# An antibody interface with the protein component of ribonuclease P

The target, the ribonuclease P protein component from Bacteroidota: MCVKVKNYLYQSNYSTKVPAKFNKQERLCSKKQIDLLFQKGSSTIAFPLKLIYMETELAYVKPCQAMFVVPKRSFKKAHDRNKLKRRMREAYRLNKNALYEALNLKNKKIILSFLFVGKKAEEYKEIETAIILQLKKIEVALKPVK

The starting antibody Fv: VH: QVQLKQSDAELVKPGASVKISCKASGYTSTLAVMHWVKQKPEQGLDWIGYIIMEPNYIKYNEKFKDKVTLTADKSSSTASMHLNSLTSEDSAVYFCKREFATEQYWGQGTTLTVSS VL: DILMTQSHKFMSTSVGDRVSITCKASQDVWKFVAWYQQKPGRSPKVLIYSASNRYTGVPDRFTGSGSGTDFTLTISNVQSEDLTDYFCQQDFSLPFTFGVGTKLELK

Co-folded model of the target and the binder:
């Protein structure tokens, strides 16, 4: 991440900015909502990630819950799957705030699933690029269609 | 409505190169995914690849990576597919398809005929 | 590459019938299968995405089902305009791949 740009913005707006966090309540864990998401959610691609998303009702004050999936069929070792999941979560954590701001402005809440669909482990940079692009797609898609 | 207009049919000789264009009109986003699909007569469809105009994010079907180059010009909302070293196996109808959010639009198709 | 197999190239039916077109993936694609209709000389038209979701404007006589490797497009109360070609496609993993198609014909 661009540390000098981040530090400048953090310092100049210190009293009004919260550092990026990804709390347990921002994780999508409800089986009912997960099942509904995979049944009815919209999807979009930025390889090696497929994003599934839908608008929903959430009791938590933050506008979004997210989950991260690496299929066992694609990666047999749990260590490898967990490493990819951590990379996806970290990229999301660092880049989610613009989407959260857009959702709050529109008074909308969504649930997300990032599904790894690549055949090999990707570097963090590739994963982050895909995350950034997909979050931007949702942000733009939230604007009213006239 | 978004509309996709593809360039006209081409009749070309083996060994030549061709560019097939796909222009989006109406309300469009540079974050839309523009796919390219090949259809040979009496055969199925082959997915060639996609491009996202900004930031020019491209993925190819490996089967076409040495045949095809995808480009986009966001100022004209035009995606293009360049095919090189043409053979009779490249004779087909080529479609562009735009996806954004819950929207999907197809171009009318461009027929390419490679004939000696 | 994930092979999408449509076991019947041709199927005969009558107006008013129920017909089911099948598609089998060579490996697990979860629910990420789309169904397309294509009339002669025309571009494909998406009918179903994510195995079971109708695209906007698609009549409710078209239903999709399945997950994993086995997928079905069912057309209830077949209409004369439905007598054309249907393709499945997986959009789970690159390269995205299509079935060879099933042509629905008048009996």
């Amino acid at each position: 991440m661009c540390v000098k740009v981040k530090n400048y913005l953090y310092q100049s707006n210190y009293s009004t900015k919260v550092p990026a966090k990804f709390n347990k309540q921002e994780r999508l864990c409800s089986k009912k909502q997960i099942d509904l998401l995979f049944q009815k959610g919209s999807s979009t691609i930025a390889f090696p990630l497929k994003l599934i998303y839908m608008e929903t009702e959430l009791a938590y004050v933050k506008p979004c819950q997210a989950m991260f999936v690496v299929p066992k069929r694609s990666f047999k070792k749990a260590h490898d799957r967990n490493k990819l999941k951590r990379r996806m979560r970290e990229a999301y954590r660092l880049n989610k705030n613009a989407l959260y701001e857009a959702l709050n402005l529109k008074n909308k809440k969504i649930i997300l699933s990032f599904l790894f669909v690549g055949k090999k482990a990707e570097e963090y940079k590739e994963i982050e690029t895909a995350i950034i692009l997909q979050l931007k797609k949702i942000e733009v898609a939230l604007k009213p269609v006239k | 409505q978004v509309q996709l207009k593809q360039s006209d049919a081409e009749l070309v000789k083996p060994g030549a190169s061709v560019k097939i264009s796909c222009k989006a009109s109406g309300y469009t986003s540079t974050l839309a995914v523009m796919h390219w699909v090949k259809q040979k007569p009496e055969q199925g469809l082959d997915w060639i690849g996609y491009i996202i105009m900004e930031p020019n994010y491209i993925k190819y079907n490996e089967k076409f990576k040495d045949k095809v180059t995808l480009t986009a010009d966001k100022s004209s909302s035009t995606a293009s597919m360049h095919l090189n070293s043409l053979t009779s196996e490249d004779s087909a109808v080529y479609f562009c398809k735009r996806e954004f959010a819950t929207e999907q639009y197809w171009g009318q198709g461009t027929t390419l005929t490679v004939s000696s | 590459d994930i092979l999408m197999t449509q076991s019947h190239k041709f199927m005969s039916t009558s107006v008013g019938d129920r017909v089911s077109i099948t598609c089998k993936a060579s490996q697990d694609v979860w629910k990420f299968v789309a169904w397309y209709q294509q009339k002669p000389g025309r571009s494909p038209k998406v009918l179903i995405y994510s195995a079971s979701n109708r695209y906007t404007g698609v009549p409710d006589r078209f239903t999709g089902s399945g997950s994993g490797t086995d997928f079905t497009l069912t057309i209830s109360n077949v209409q004369s305009e439905d007598l054309t070609d249907y393709f499945c496609q997986q959009d789970f993993s690159l390269p995205f791949t299509f079935g060879v198609g099933t042509k629905l014909e008048l009996k």

All structures and binding effects described here were computed, and none was measured. Antibody residues carry H: or L: for the heavy or light chain, and target residues have no prefix. Numbering is sequential along each chain.

The site included a strand surface bearing Ile45, Lys50, Ile52 and Leu115, the loop residues Phe47 and Val117, and a helical face running from Leu133 to Ala141. Each design was compared with the best one so far, called the reference.

## Polar contacts of CDR-L2, CDR-H2 and CDR-L3

The substitution L:N53R in CDR-L2 was predicted to be neutral and was not kept. L:Asn53 had hydrogen-bonded to the backbone of Gln39. Arginine instead bonded to the backbones of Lys40 and Gly41 and lay against Lys40, apparently an even trade.

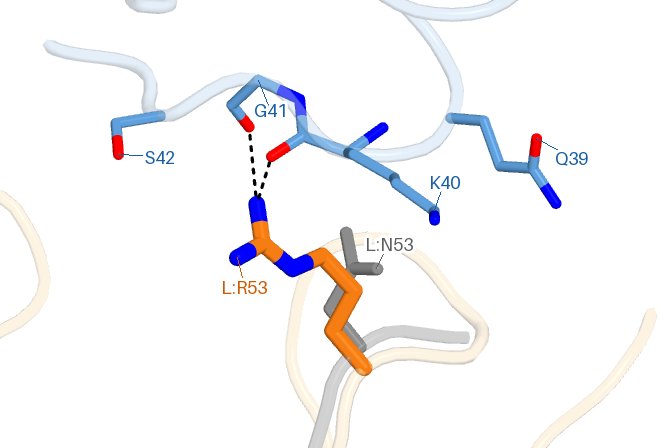
L:N53R beside Gln39, Lys40 and Gly41, with the old side chain gray, the new one orange and the target's residues blue. In every panel, a dashed line is a polar contact in that particular model; a bond that most other predictions lack is treated as absent in the text.

With H:Y57D in CDR-H2, predicted binding was far weaker. H:Tyr57 had rested against Ala46, Thr129 and Leu133 and hydrogen-bonded to the Phe47 backbone. Aspartate only grazed Phe47, and the salt bridge between L:Asp28 and Arg73 also disappeared. A carboxylate is costly to strip of water, which may have made it a poor match for this largely nonpolar patch.

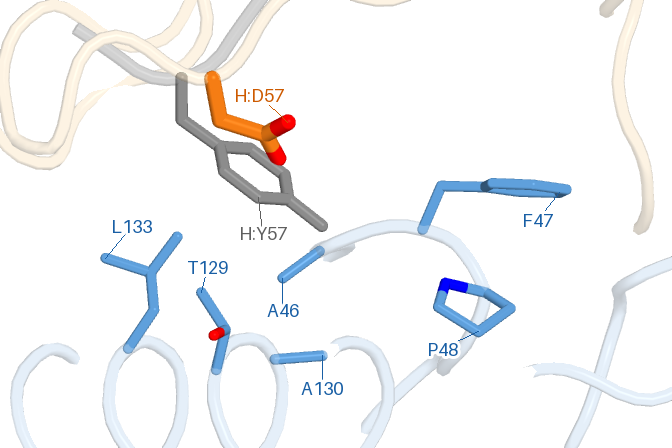
H:Y57D near Ala46, Phe47, Thr129 and Leu133.

L:D91G in CDR-L3 was predicted to destabilize the complex greatly. The backbone hydrogen bond to Lys50 survived, while the salt bridge to that lysine was lost. Charge need not have been the cause, since glycine also makes a backbone more flexible and may have loosened the loop.

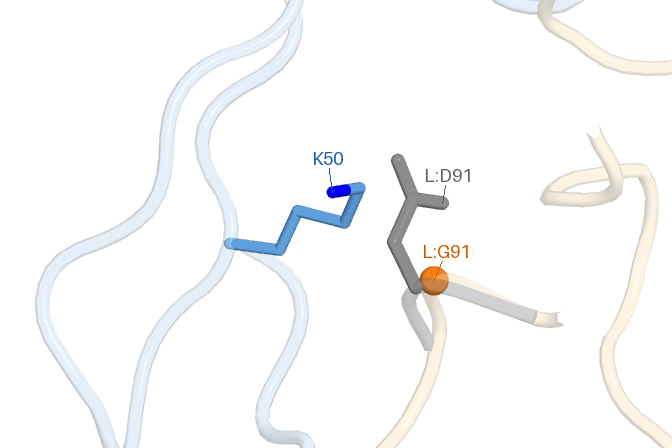
L:D91G next to Lys50.

H:Y57H was predicted to bind better and became the reference. Histidine only brushed Ala46 and Phe47, giving up the tyrosine's packing and hydrogen bond. Elsewhere, H:Val33 gained contact with Ile45, and L:Asp28 lost its salt bridge to Arg73. These contacts did not readily explain the gain, although a compact, mostly uncharged ring may have suited the patch better than either tyrosine or aspartate.

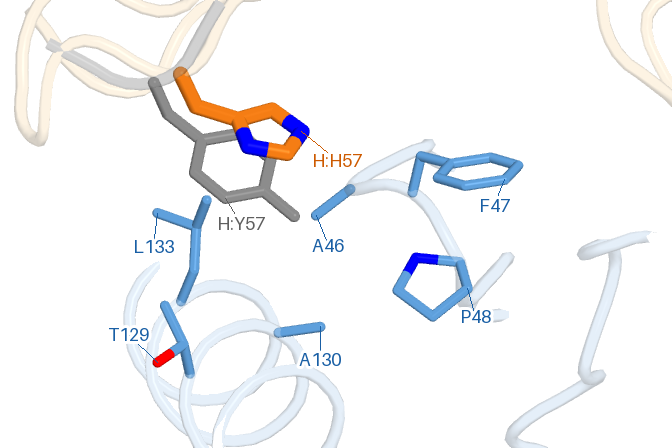
H:Y57H near Ala46, Phe47, Thr129 and Leu133.

## Around Lys50, Val117 and Leu133

The design carrying L:F32Y in CDR-L1 underperformed in silico. Both rings lay against Lys50, Ile52 and Leu115, so the contacts offered no clear cause. The added hydroxyl may have been partly buried without a hydrogen-bonding partner.

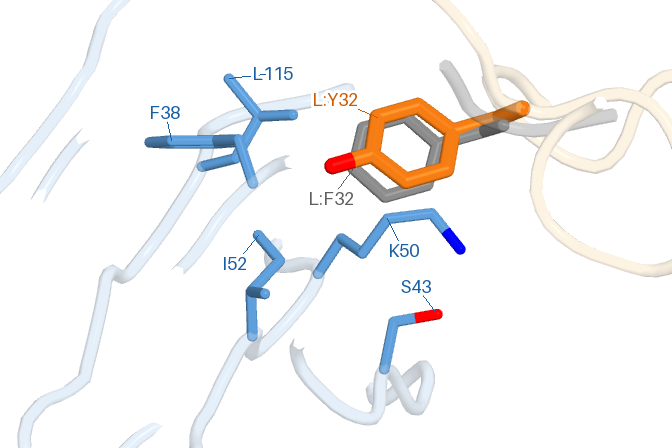
L:F32Y among Phe38, Lys50, Ile52 and Leu115.

L:S93N in CDR-L3 left predicted binding about the same, and the reference stood. L:Ser93 had made only glancing contact with Val117 and Lys119. Asparagine leaned on Val117 and hydrogen-bonded to its backbone, while H:His57 gained contact with Ala46. A new hydrogen bond often just replaces one to water, which could explain the lack of benefit.

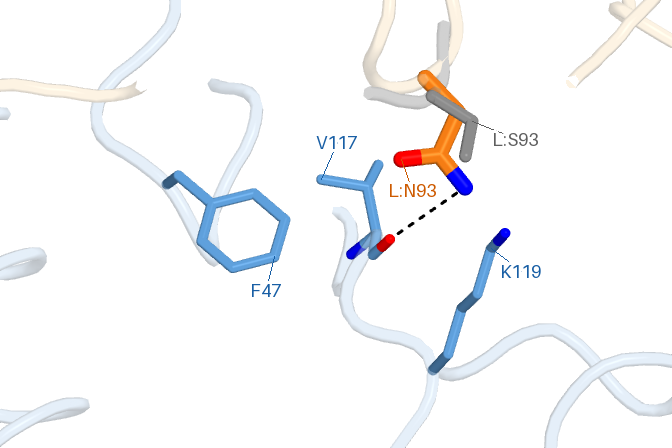
L:S93N beside Phe47, Val117 and Lys119.

L:D91S was predicted to be neutral and was not adopted. In this reference, L:Asp91 made its backbone hydrogen bond to Lys50 without a salt bridge, and serine preserved that bond. Set beside the glycine result, this suggested that the position needed a side chain to restrain the backbone more than it needed a negative charge.

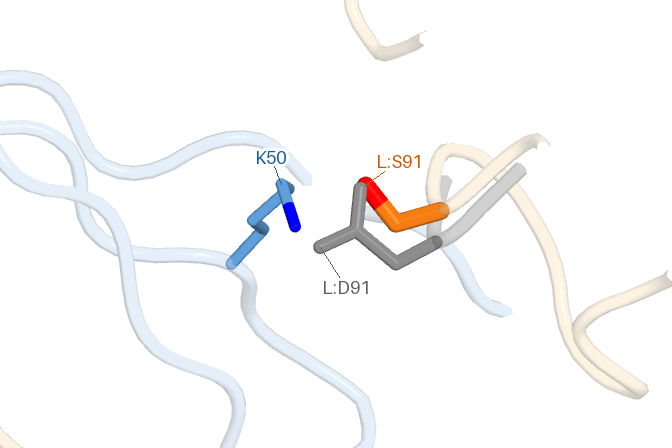
L:D91S next to Lys50.

With H:P55W in CDR-H2, the design was predicted to bind about as well as the reference, so proline stayed. H:Pro55 had touched Leu133, and tryptophan extended the contact to Thr129 and Ile132. H:Ile52 and H:His57 also settled against Ala46, and H:Glu54 against Leu133. Losing proline's rigidity may have offset the broader packing.

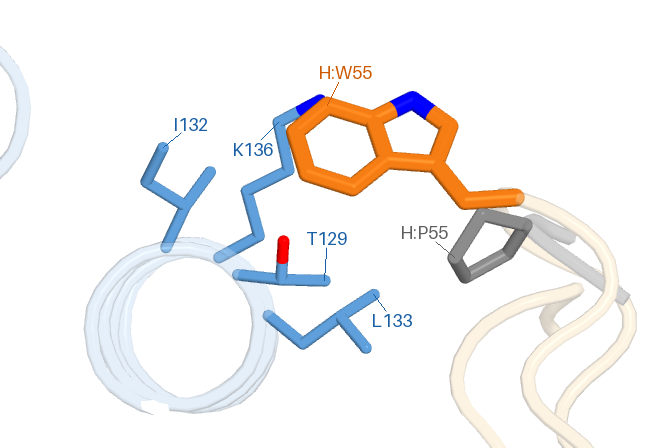
H:P55W alongside Thr129, Ile132, Leu133 and Lys136.

L:F92Y in CDR-L3 was predicted to stabilize the complex and joined H:Y57H in the reference. Tyrosine covered Leu115 and Val117, as phenylalanine had. Meanwhile L:Phe32 gained contact with Phe38 and L:Asn53 with Lys40, and L:Trp30 lost contact with Pro71. No hydrogen bond from the hydroxyl to the target appeared, so the benefit may have come from a small resettling of the light chain. The same chemical change had been unfavorable at L:Phe32, although both rings met Leu115.

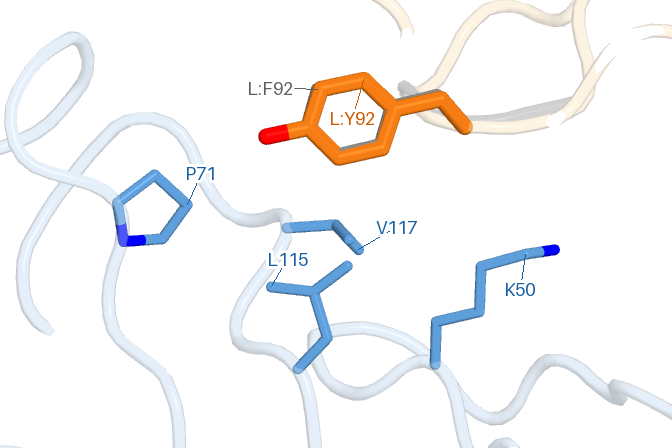
L:F92Y near Lys50, Pro71, Leu115 and Val117.

## Around Phe47 and Gln39

Together, H:Y50Q in CDR-H2 and L:L94S in CDR-L3 were predicted to be strongly deleterious. H:Tyr50 had lain against Ile45 and hydrogen-bonded to the Phe47 backbone, while L:Leu94 had pressed against Phe47. The new complex could not be modelled reliably, so its contacts were unknown. Smaller polar side chains plausibly left this hydrophobic patch poorly covered, but neither substitution could be blamed alone.

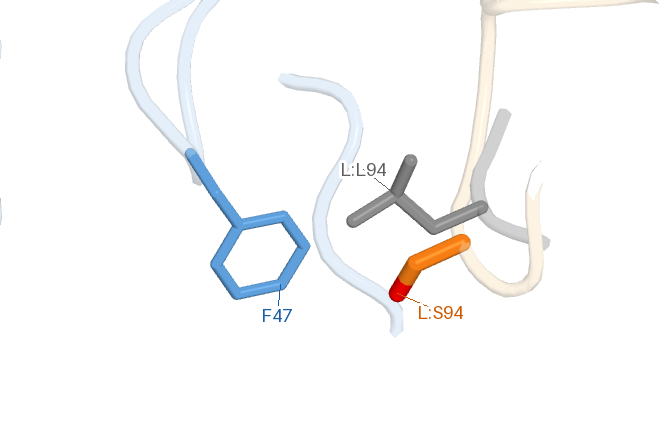
L:L94S next to Phe47.

L:S50A in CDR-L2 made no appreciable difference in silico and was set aside. Serine had only skimmed Gln39 and Gly41, and alanine skimmed Gln39 alone. L:Asn53 also lost its contact with Lys40. The serine hydroxyl appeared to contribute little at this edge of the site.

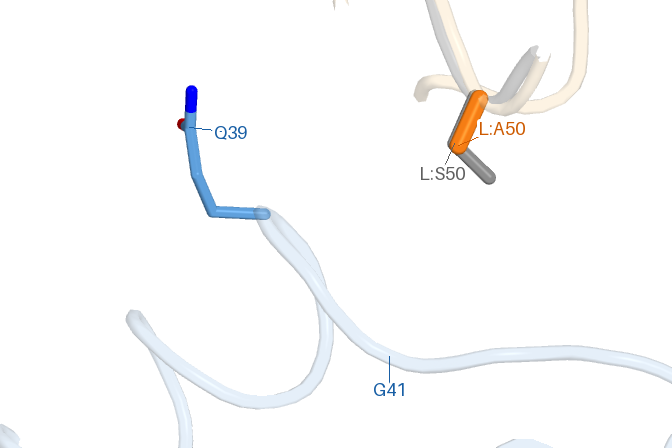
L:S50A beside Gln39 and Gly41.

## From Thr44 and Lys137 to the light-chain rim

The design combining H:V33E in CDR-H1 with H:A101F in CDR-H3 outperformed the reference in silico and replaced it. Glutamate kept the valine's contact with Ile45 and added a hydrogen bond to Thr44 and a salt bridge to Lys137. H:Ala101 had scarcely reached Tyr53 and Ala141, whereas phenylalanine fitted against Ser42, Ser43, Thr44, Leu51 and Tyr53 on the strands and Lys137, Ile138 and Ala141 on the helix. H:Phe100 also gained contact with Lys137, while L:Asn53 lost contact with Lys40.

The ring appeared to fill a groove between strands and helix, with the carboxylate satisfying polar groups alongside it. Because the substitutions came together, their contributions could not be separated.

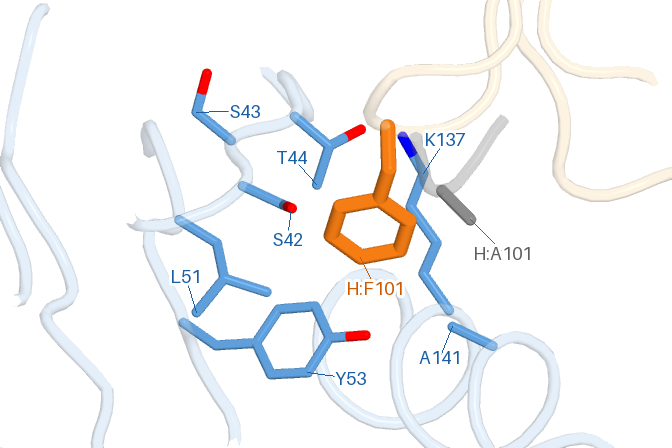
H:A101F among Ser42, Thr44, Leu51, Tyr53, Lys137 and Ala141.

Pairing the reversions H:H57Y and H:F101A made predicted binding far weaker. H:His57 had by now come to rest on Leu133. Tyrosine kept that contact and recovered Ala46, Thr129 and the hydrogen bond to the Phe47 backbone. Alanine left the groove nearly empty, and H:Glu33 lost its packing against Ile45. The result was consistent with an important role for H:Phe101 but did not isolate it, since tyrosine had already fared worse than histidine at the other position.

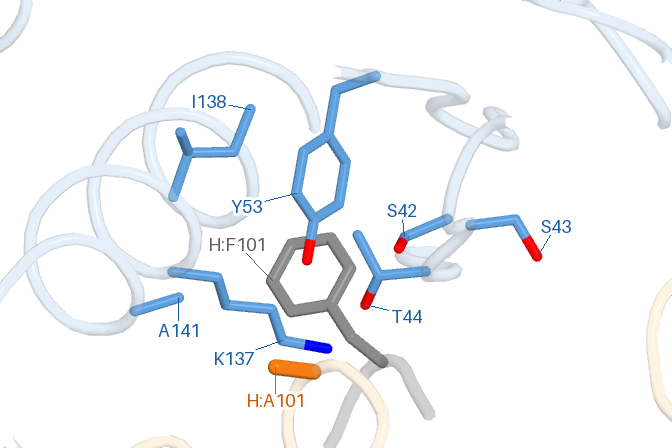
H:F101A among Ser42, Thr44, Tyr53, Lys137, Ile138 and Ala141.

H:E33D with L:D28Y in CDR-L1 was predicted to be neutral, and neither was kept. The shorter H:Asp33 retained the salt bridge to Lys137 but lost the Thr44 hydrogen bond and the Ile45 contact. L:Tyr28 lay against Arg73, which L:Asp28 had hardly reached in this reference. Either both changes mattered little, or a loss and a gain cancelled.

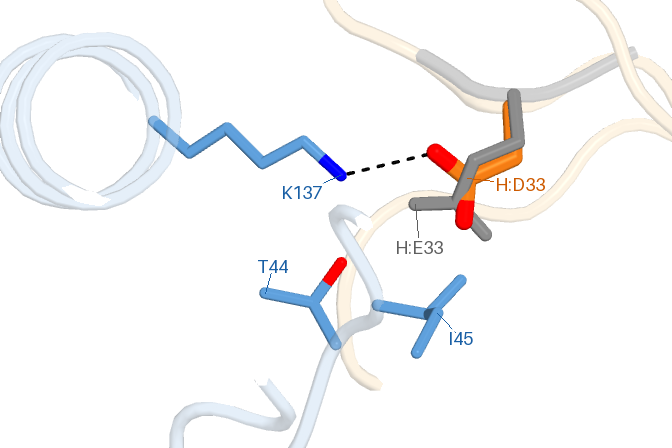
H:E33D near Thr44, Ile45 and Lys137.

With L:S93L, predicted binding was essentially unchanged, and serine stayed. In this reference L:Ser93 hydrogen-bonded to the Val117 backbone, and leucine exchanged that bond for packing against the same residue. Since asparagine had also been tolerated, the position appeared to accept both polar and nonpolar side chains.

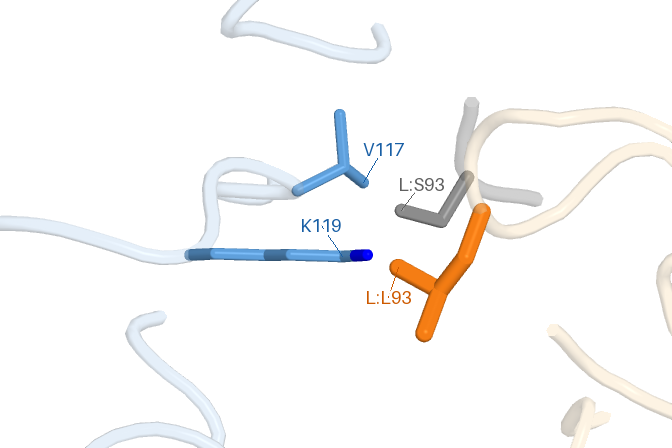
L:S93L beside Val117 and Lys119.

## The interface as a whole

The best design carried H:V33E, H:Y57H, H:A101F and L:F92Y. It was predicted to bind far better than the starting antibody, and its interface was modelled with confidence.

Its sequence: VH: QVQLKQSDAELVKPGASVKISCKASGYTSTLAEMHWVKQKPEQGLDWIGYIIMEPNHIKYNEKFKDKVTLTADKSSSTASMHLNSLTSEDSAVYFCKREFFTEQYWGQGTTLTVSS VL: DILMTQSHKFMSTSVGDRVSITCKASQDVWKFVAWYQQKPGRSPKVLIYSASNRYTGVPDRFTGSGSGTDFTLTISNVQSEDLTDYFCQQDYSLPFTFGVGTKLELK

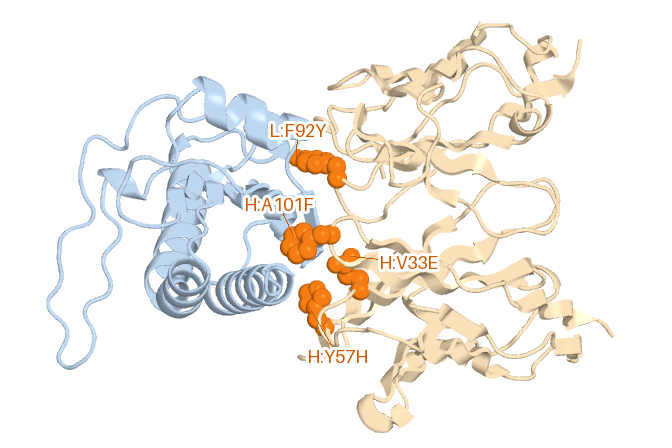
The final complex, with the target pale blue, the antibody pale orange and the side chains that differ from the start as orange spheres.

The predictions favored an aromatic ring, H:Phe101, in the groove between Tyr53 and the helix, together with an acidic residue, H:Glu33, facing Lys137. They preferred H:His57 to tyrosine near Leu133, and L:Tyr92 to phenylalanine over Leu115 and Val117. The favored designs also retained a broad hydrophobic footprint: H:Tyr50 and L:Leu94 around Ile45 and Phe47, and L:Phe32 against Ile52 and Leu115. L:Trp30, L:Phe96, H:Leu31 and H:Phe100 added to it, although they were never varied.

The predictions argued against aspartate in place of H:Tyr57, glycine in place of L:Asp91, a hydroxyl on L:Phe32, and replacing H:Tyr50 and L:Leu94 together with smaller polar residues. Larger side chains at L:Asn53, L:Ser93 and H:Pro55 made new contacts without improving predicted binding, so added contact alone was a poor guide to what this target favored.